Antibody substitutions against a bacterial DUF2283 domain-containing protein

The target is a bacterial DUF2283 domain-containing protein: MKFTYDPEADAAYFRLSKTRPQAAVEVREGVILHVTEHDKIVGIEILDAKSRLPIPALMKSPVADGAHSH

The starting antibody Fv, with its heavy chain (HC) and light chain (LC) each numbered sequentially, is: VH: QVQLVQSGAEVKKPGSSVKVSCKASGYTSGNPSIHWVRQAPGQGLEWMGEIKLYKGRADYNQRFKGRVTITADESTSTAYMELSSLRSEDTAVYYCARILYIDFLVPEIWGQGTLVTVSS VL: DIVMTQTPLSLSVTPGQPASISCRSSQSVVDSSGDNLLHWYLQKPGQSPQLLIYEASNRDSGVPDRFSGSGSGTDFTLKISRVEAEDVGVYYCMQYVQKPPTFGQGTKLEIK

Co-folded model of the target and the binder:
Amino acid sequence: MKFTYDPEADAAYFRLSKTRPQAAVEVREGVILHVTEHDKIVGIEILDAKSRLPIPALMKSPVADGAHSH
Amino acid sequence: QVQLVQSGAEVKKPGSSVKVSCKASGYTSGNPSIHWVRQAPGQGLEWMGEIKLYKGRADYNQRFKGRVTITADESTSTAYMELSSLRSEDTAVYYCARILYIDFLVPEIWGQGTLVTVSS
Amino acid sequence: DIVMTQTPLSLSVTPGQPASISCRSSQSVVDSSGDNLLHWYLQKPGQSPQLLIYEASNRDSGVPDRFSGSGSGTDFTLKISRVEAEDVGVYYCMQYVQKPPTFGQGTKLEIK
Repeated sequence: MKFTYDPEADAAYFRLSKTRPQAAVEVREGVILHVTEHDKIVGIEILDAKSRLPIPALMKSPVADGAHSH
Repeated sequence: QVQLVQSGAEVKKPGSSVKVSCKASGYTSGNPSIHWVRQAPGQGLEWMGEIKLYKGRADYNQRFKGRVTITADESTSTAYMELSSLRSEDTAVYYCARILYIDFLVPEIWGQGTLVTVSS
Repeated sequence: DIVMTQTPLSLSVTPGQPASISCRSSQSVVDSSGDNLLHWYLQKPGQSPQLLIYEASNRDSGVPDRFSGSGSGTDFTLKISRVEAEDVGVYYCMQYVQKPPTFGQGTKLEIK
């Protein structure tokens, strides 16, 4: 599992599998599931993430990437 | 099925501008990015920039700084790339694409390409 | 910018024979999680590029298993175990560990 945070978009990503998603389904406002065939969940995307998630703590987790792309 | 459909081919004179559209259908994510990549005849691929639709922020390759403007309309799921002060070396096929996001795998889809020919 | 260098730039292969394409980057394309953000594309004549291999070694959906990717860090290889006529086109490696994403010059594969 890999966590990344995009500070420019304020979006957090939880990559649950290396399998490429085929579709994205918004299950709640700002909560998006990335799925393969037959609803296998391969990723979770959270918008407005800094108000919803402990971003500093998640960035220090063993699963975090550190997200310095910008 | 996700598709990116681009506007048709254009013929332009040097010094003018071109605006290419890219309409996405069939797939949405909460923060989709549309990338623009061009390919001059017989040449390789060159990234021009991208736009993140949620915040409307565009990011550009510095090689095009000041000449390219990328915008988006979330309500129509359409991105636009405008290139100004055209020169003959801007003759190329212009692609829009949802390419692999650096921090997360998303479906990779490319538009059909738009030929822009710049000639006097 | 990270410079991506492909070798060879052109490759002529008898059907049924293997092919190998090298891609070297001017600096590491490994992210902080240890993933190689190096991807391979095929552009068939008259078509848009299509993804073949993502993150160095993963085949995209529908890509035949005769295609394989390997390597890490700065050195990567795309292999085709037995070339078929449908494999004709230009192969590009691309890094997206950092902006701007950059492509190799391309390797044209032909059948002889």

Every structure and change in binding here is a computer prediction, not a laboratory measurement.

In round 1, if LC p.Asp31Pro and p.Ser32Asp go ahead in CDR-L1, the variant is predicted to roughly match the starting design. LC Asp31 gives up a salt bridge to target Lys2 but also stops crowding the like-charged target Asp65, while LC position 32 loses its hydrogen bond to that aspartate. Losses and relief may cancel. The starting sequence remains the working design.

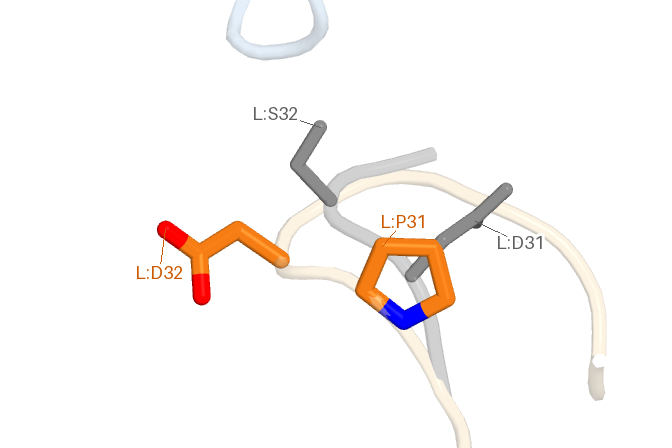
LC p.Asp31Pro and p.Ser32Asp are shown with the old binder laid onto the new pose, old side chains gray and new ones orange, with no target residue (blue in other close-ups) near enough to draw. These views use one predicted model apiece and draw its polar contacts as dashes; some don't hold up in repeat predictions, and the text doesn't count them.

In round 2, HC p.Ser29Met and p.Asn31Asp in CDR-H1 lower predicted binding. Beforehand, HC Ser29 grazes target Ala24 and HC Asn31 makes a backbone hydrogen bond to target Glu45. An acid beside that glutamate might be repelled, but the variant cannot be placed reliably, so its contacts offer no explanation. Neither substitution is kept.

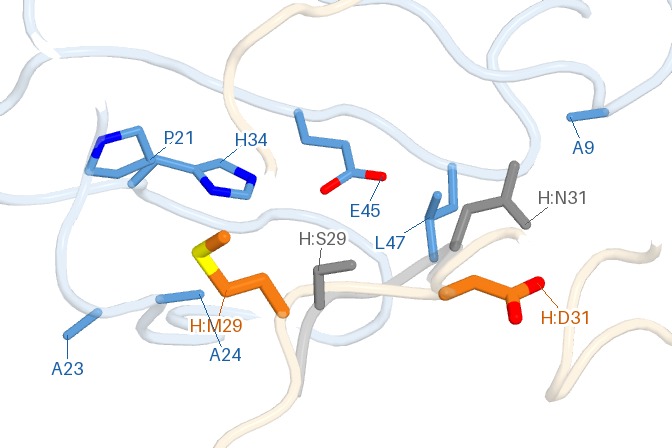
HC p.Ser29Met and p.Asn31Asp are shown with target residues including Ala24, His34 and Glu45.

Round 3 sets HC p.Arg57Ile in CDR-H2 against the working design: the variant is predicted to bind tighter. Arginine forms a salt bridge with target Glu8, whereas isoleucine rests against both Glu8 and Ala9, and HC Lys55 gains a hydrogen bond to the target Ala9 backbone. Close fit seems to matter more than charge at this position. The substitution is carried forward.

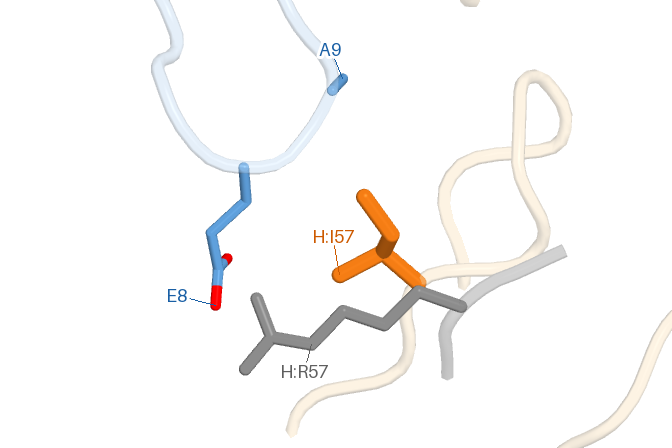
HC p.Arg57Ile is shown with target Glu8 and Ala9.

Round 4 evaluates LC p.Asp35Gly in CDR-L1 and LC p.Glu55Asp in CDR-L2. This binder is computed to bind more weakly than the working design. The respective salt bridges to target Lys18 and Arg15 disappear, plausibly because glycine has no charge and aspartate has less reach than glutamate. Both substitutions are dropped.

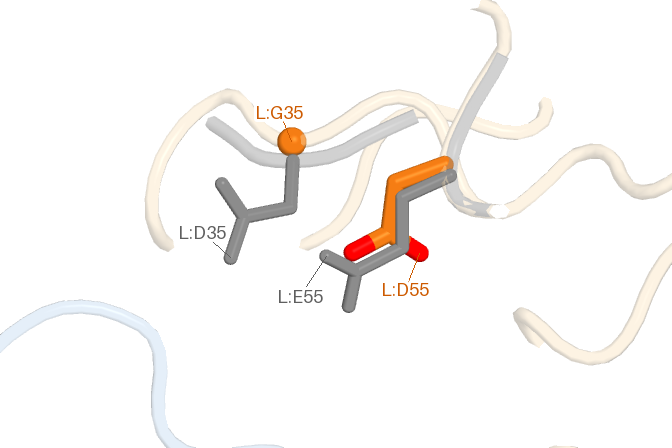
LC p.Asp35Gly and p.Glu55Asp are shown with the old binder laid onto the new pose and no target residue close enough to draw.

With HC p.Tyr54Asn in CDR-H2, the round 5 binder is expected to hold the target less avidly. Tyrosine lies against target Ala9 and Leu47, but asparagine finds no stable partner and the pose shifts. A small polar side chain probably cannot cover this nonpolar patch. Tyrosine stays.

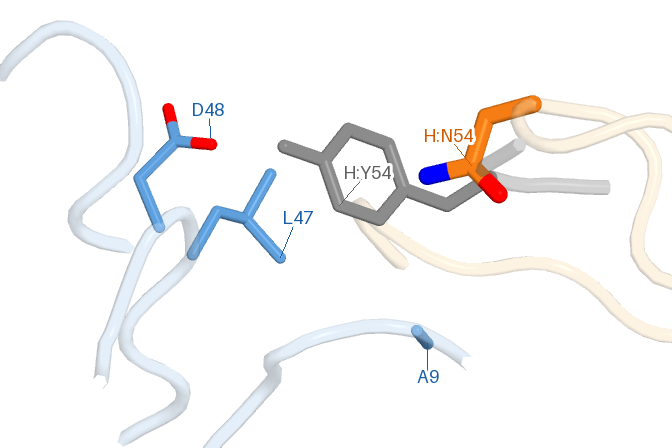
HC p.Tyr54Asn is shown with target Ala9, Leu47 and Asp48.

Versus the working design, the round 6 variant, HC p.Tyr101Phe with p.Asp103Gly in CDR-H3, is predicted to be the stronger binder. Phenylalanine keeps the ring's contacts with target Tyr13 and Pro21 and adds His34. Glycine surrenders aspartate's salt bridge to target Lys2 and hydrogen bond to Thr4. Shedding polar groups may let the loop settle better, though neither substitution can be credited alone. Both join the working design.

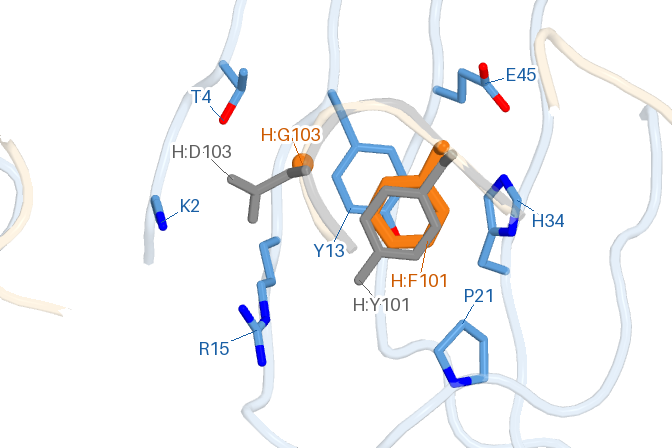
HC p.Tyr101Phe and p.Asp103Gly are shown with target residues including Lys2, Thr4, Tyr13, Pro21 and His34.

In round 7, if the framework substitution LC p.Tyr54Phe goes ahead, predicted binding stays about level. Removing the hydroxyl costs hydrogen bonds to the backbone of target Lys18 and Arg20, and the ring only skims the target. A new salt bridge from LC Glu55 to target Lys18 may compensate. The working design is unchanged.

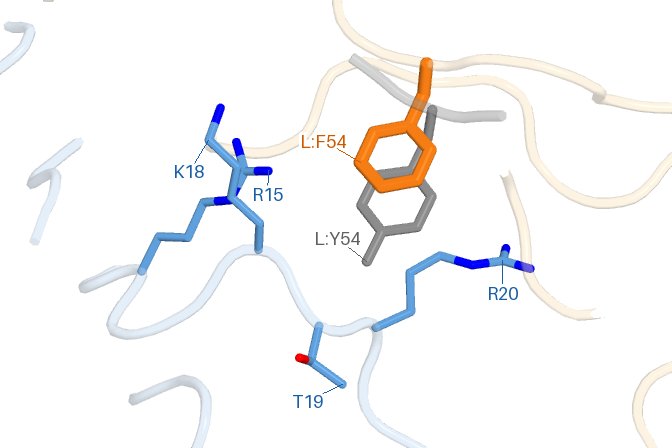
LC p.Tyr54Phe is shown with target Arg15, Lys18, Thr19 and Arg20.

In round 8, HC p.Tyr54Gly sharply lowers predicted binding. Tyrosine's contact with target Leu47 and hydrogen bond to Asp48 both vanish, and the pose shifts again. Together with round 5, this suggests that the large side chain anchors CDR-H2. The substitution is discarded.

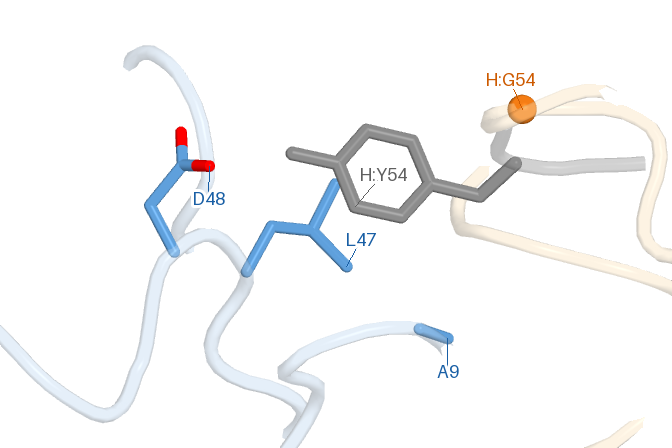
HC p.Tyr54Gly is shown with target Ala9, Leu47 and Asp48.

Round 9 compares LC p.Asp60Ile in CDR-L2 with the working design: the variant is modelled as weaker. Aspartate forms a salt bridge with target Arg20, which isoleucine merely brushes. The lost charge pair is a likely cause, although CDR-H3 contacts also rearrange. Aspartate is retained.

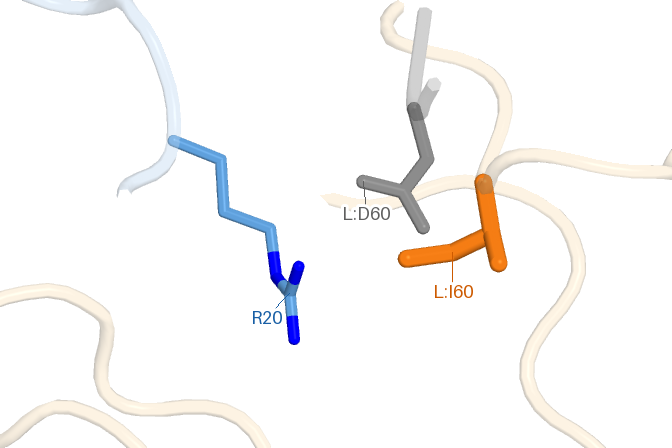
LC p.Asp60Ile is shown with target Arg20.

Round 10 evaluates HC p.Lys55Phe in CDR-H2 and HC p.Glu108Tyr in CDR-H3. This binder is predicted to bind far more weakly than the working design. The rings still touch target Ala9 and Arg20, respectively, but the hydrogen bond to the Ala9 backbone and the salt bridge to Arg20 are gone. HC Tyr54 also loses target Leu47 and Asp48. Bulk appears a poor replacement for these polar links, and the pair is set aside.

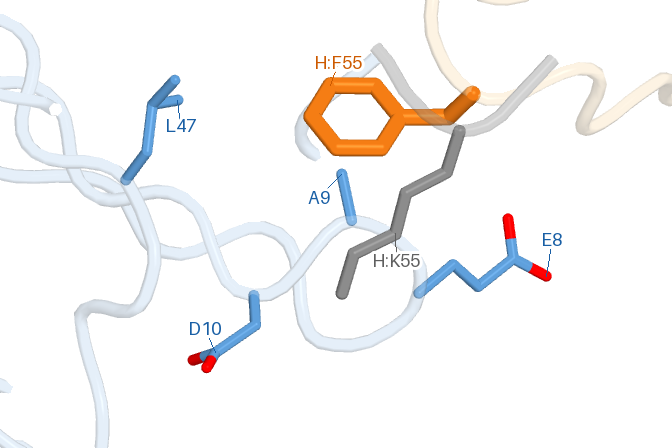
HC p.Lys55Phe is shown with target Glu8, Ala9, Asp10 and Leu47.

With HC p.Leu100Ile in CDR-H3 and LC p.Asp31Ile, the round 11 binder is expected to bind less avidly. HC Leu100 sits against target Pro21 and His34, contacts that isoleucine, branching nearer the backbone, does not keep. LC position 31 trades its salt bridge to target Lys2 for contact with Ala67. Round 1 tolerates losing that bridge, which points tentatively to the HC change. Neither is kept.

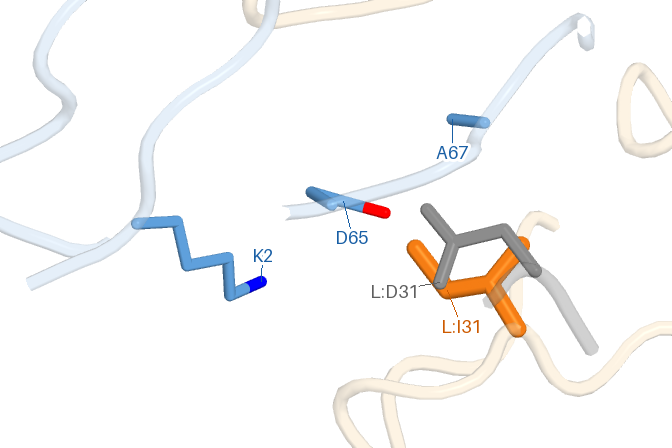
LC p.Asp31Ile is shown with target Lys2, Asp65 and Ala67.

Versus the working design, the round 12 variant, HC p.Lys52His in CDR-H2 with LC p.Asn58Trp in CDR-L2, is predicted to be the weaker binder. Lysine's salt bridges to target Asp6 and Glu8 give way to a histidine contact with Ala9. Tryptophan leans on target Lys18, which asparagine hardly reaches, but this apparently cannot repay the lost charge pairs. The working design stands.

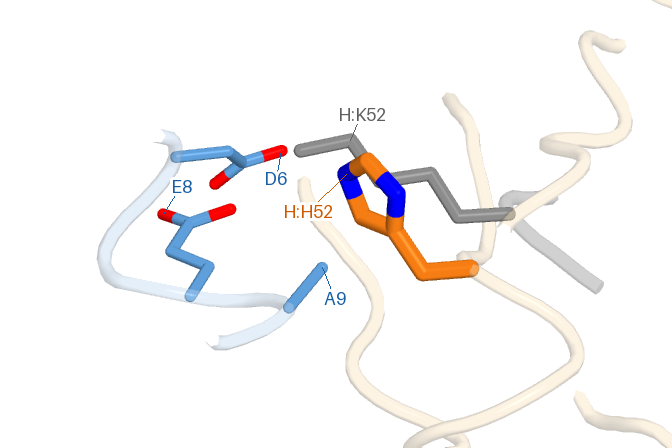
HC p.Lys52His is shown with target Asp6, Glu8 and Ala9.

In round 13, if HC p.Ile102Asp and p.Glu108Asp go ahead in CDR-H3, the working design is predicted to be outperformed. HC position 102 exchanges packing against target Thr4 and Asp6 for Tyr13, although its new charge sits unfavorably near Asp6. HC Asp108 preserves the salt bridge to target Arg20. Elsewhere, HC Asn31 gains a hydrogen bond to target Tyr13, and HC Leu100 and Phe101 reach target Ala23 and Arg15, respectively. Better seating of the loop may outweigh the repulsion. Both substitutions are carried forward.

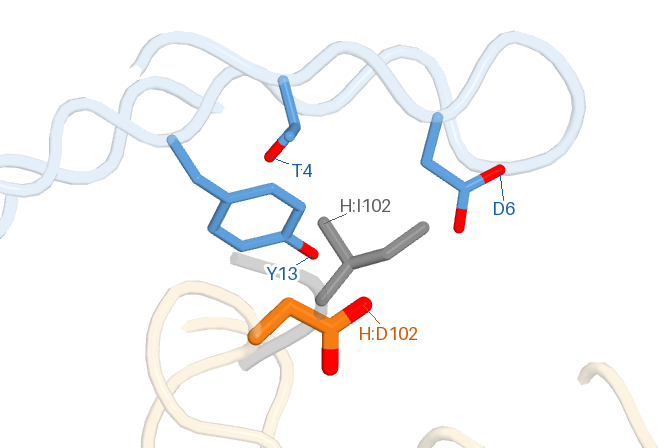
HC p.Ile102Asp is shown with target Thr4, Asp6 and Tyr13.

In round 14, HC p.Gly30Leu in CDR-H1 and HC p.Lys52Asn greatly lower computed binding. Glycine lightly touches target Ile32, Glu45 and Leu47, whereas leucine meets Glu26, and the neighboring HC Asn31 loses its backbone hydrogen bond to target Glu45. Asparagine at HC position 52 forfeits the salt bridge to target Asp6. Crowding and lost charge may both contribute. The pair is dropped.

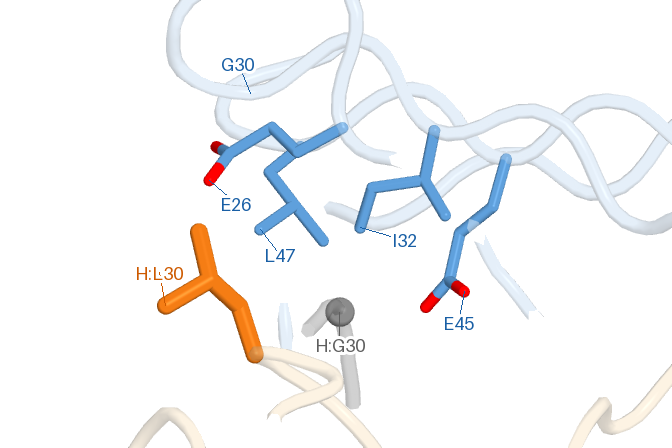
HC p.Gly30Leu is shown with target residues including Glu26, Ile32, Glu45 and Leu47.

Round 15 sets HC p.Asp108Gln, with LC p.Gly34Gln in CDR-L1, against the working design: the variant is predicted to bind more weakly. HC Gln108 still touches target Arg20 but cannot form aspartate's salt bridge, and LC Leu51 loses contact with that arginine. LC position 34 has no lasting target contact in either form, so the missing charge is the likelier cause. Neither substitution is adopted.

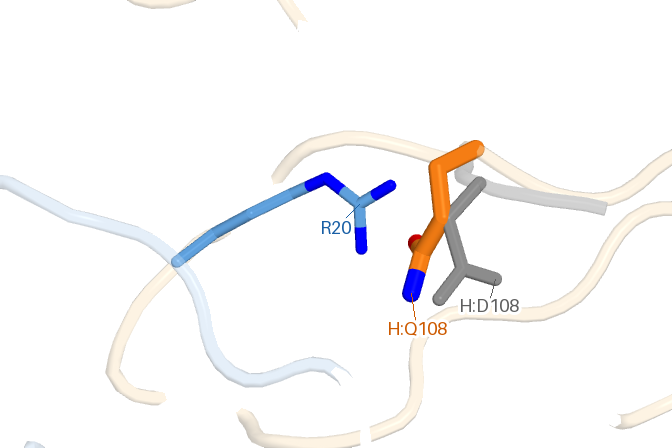
HC p.Asp108Gln is shown with target Arg20.

Round 16 evaluates HC p.Lys55Phe with LC p.Asp60Trp. This binder is computed to bind far more weakly than the working design. Tryptophan lies against target Arg20 without aspartate's salt bridge. As in round 10, the hydrogen bond to the target Ala9 backbone disappears and HC Tyr54 loses target Leu47 and Asp48. The repetition suggests that HC Phe55 disturbs its neighbor, though it is never tested alone. Both are discarded.

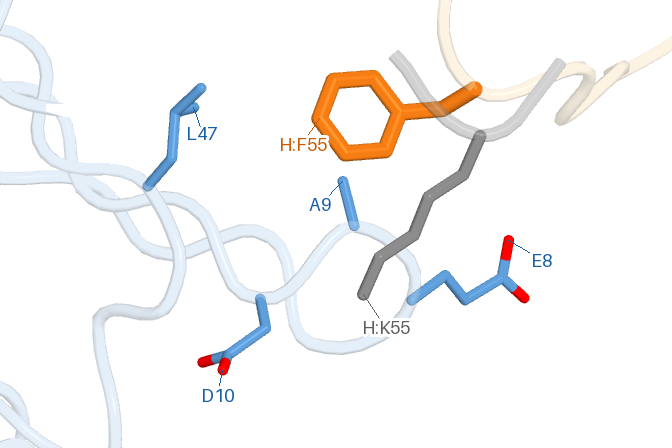
HC p.Lys55Phe is shown beside target Glu8, Ala9, Asp10 and Leu47.

With HC p.Phe101Gly, the round 17 binder is expected to bind much as before. Phenylalanine contacts target Tyr13, Arg15, Pro21, His34, Gly43 and Glu45, while glycine only grazes His34 and Glu45. HC Leu100 picks up target Ala24 and HC Phe104 picks up target Tyr13, but the contacts do not fully explain why losing the ring costs so little. The working design keeps phenylalanine.

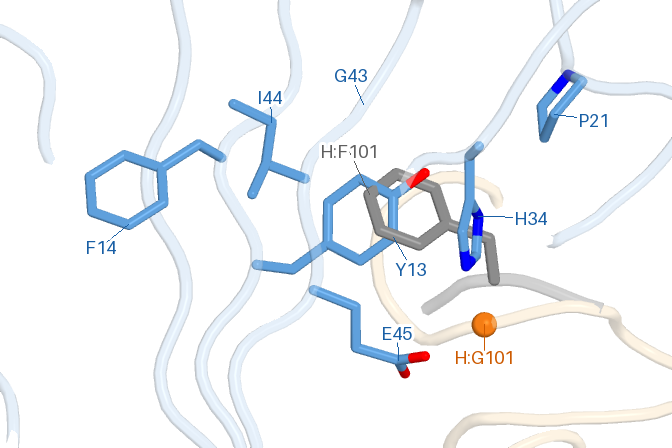
HC p.Phe101Gly is shown with target residues including Tyr13, Pro21, His34 and Glu45.

Versus the working design, the round 18 variant, HC p.Tyr54Arg with HC p.Phe104Leu in CDR-H3, is predicted to be the weaker binder. Arginine keeps contact with target Leu47 and swaps the hydrogen bond to Asp48 for a salt bridge to Glu26. Leucine retains target Arg15 and Arg20 but misses Lys18, Thr19 and Pro21, which phenylalanine covers. Either lost ring could be responsible, and neither substitution is kept.

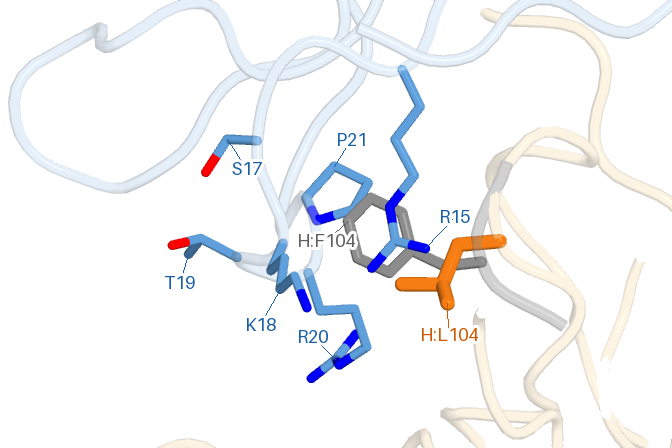
HC p.Phe104Leu is shown with target Arg15 and the loop from Ser17 to Pro21.

The best design overall comes from round 13 and is predicted to bind far better than the start. It carries HC p.Arg57Ile, p.Tyr101Phe, p.Ile102Asp, p.Asp103Gly and p.Glu108Asp: VH: QVQLVQSGAEVKKPGSSVKVSCKASGYTSGNPSIHWVRQAPGQGLEWMGEIKLYKGIADYNQRFKGRVTITADESTSTAYMELSSLRSEDTAVYYCARILFDGFLVPDIWGQGTLVTVSS VL: DIVMTQTPLSLSVTPGQPASISCRSSQSVVDSSGDNLLHWYLQKPGQSPQLLIYEASNRDSGVPDRFSGSGSGTDFTLKISRVEAEDVGVYYCMQYVQKPPTFGQGTKLEIK

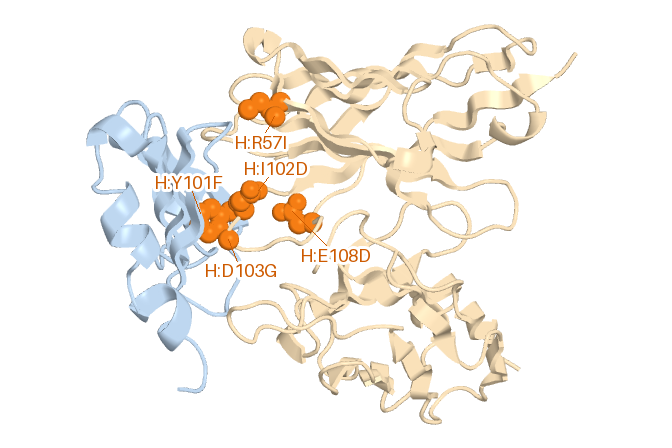
The final complex is shown with the target pale blue, the binder pale orange and side chains that differ from the start as orange spheres.

Against this target, the predictions favor acids facing its basic stretch: HC Asp108 and LC Asp60 for target Arg20, and LC Asp35 and Glu55 for target Arg15. Around target Asp6, Glu8 and Ala9, they favor a positive charge at HC position 52, a hydrogen-bonding lysine at 55 and a nonpolar isoleucine at 57. HC Tyr54 is the clearest anchor, offering a ring to target Leu47 and a hydrogen bond to Asp48.

In CDR-H3, the predictions favor nonpolar HC Leu100 and Phe104 around target Pro21, together with HC Asp102 and Gly103, although this evidence comes from paired substitutions. HC position 101 tolerates losing its ring and LC Tyr54 its hydroxyl, so a visible contact is not always a needed one. The predictions argue against shrinking HC Tyr54, neutralizing the acids around target Arg20 and, with less certainty, replacing HC Lys52, enlarging HC Gly30 or putting an aromatic ring at HC position 55.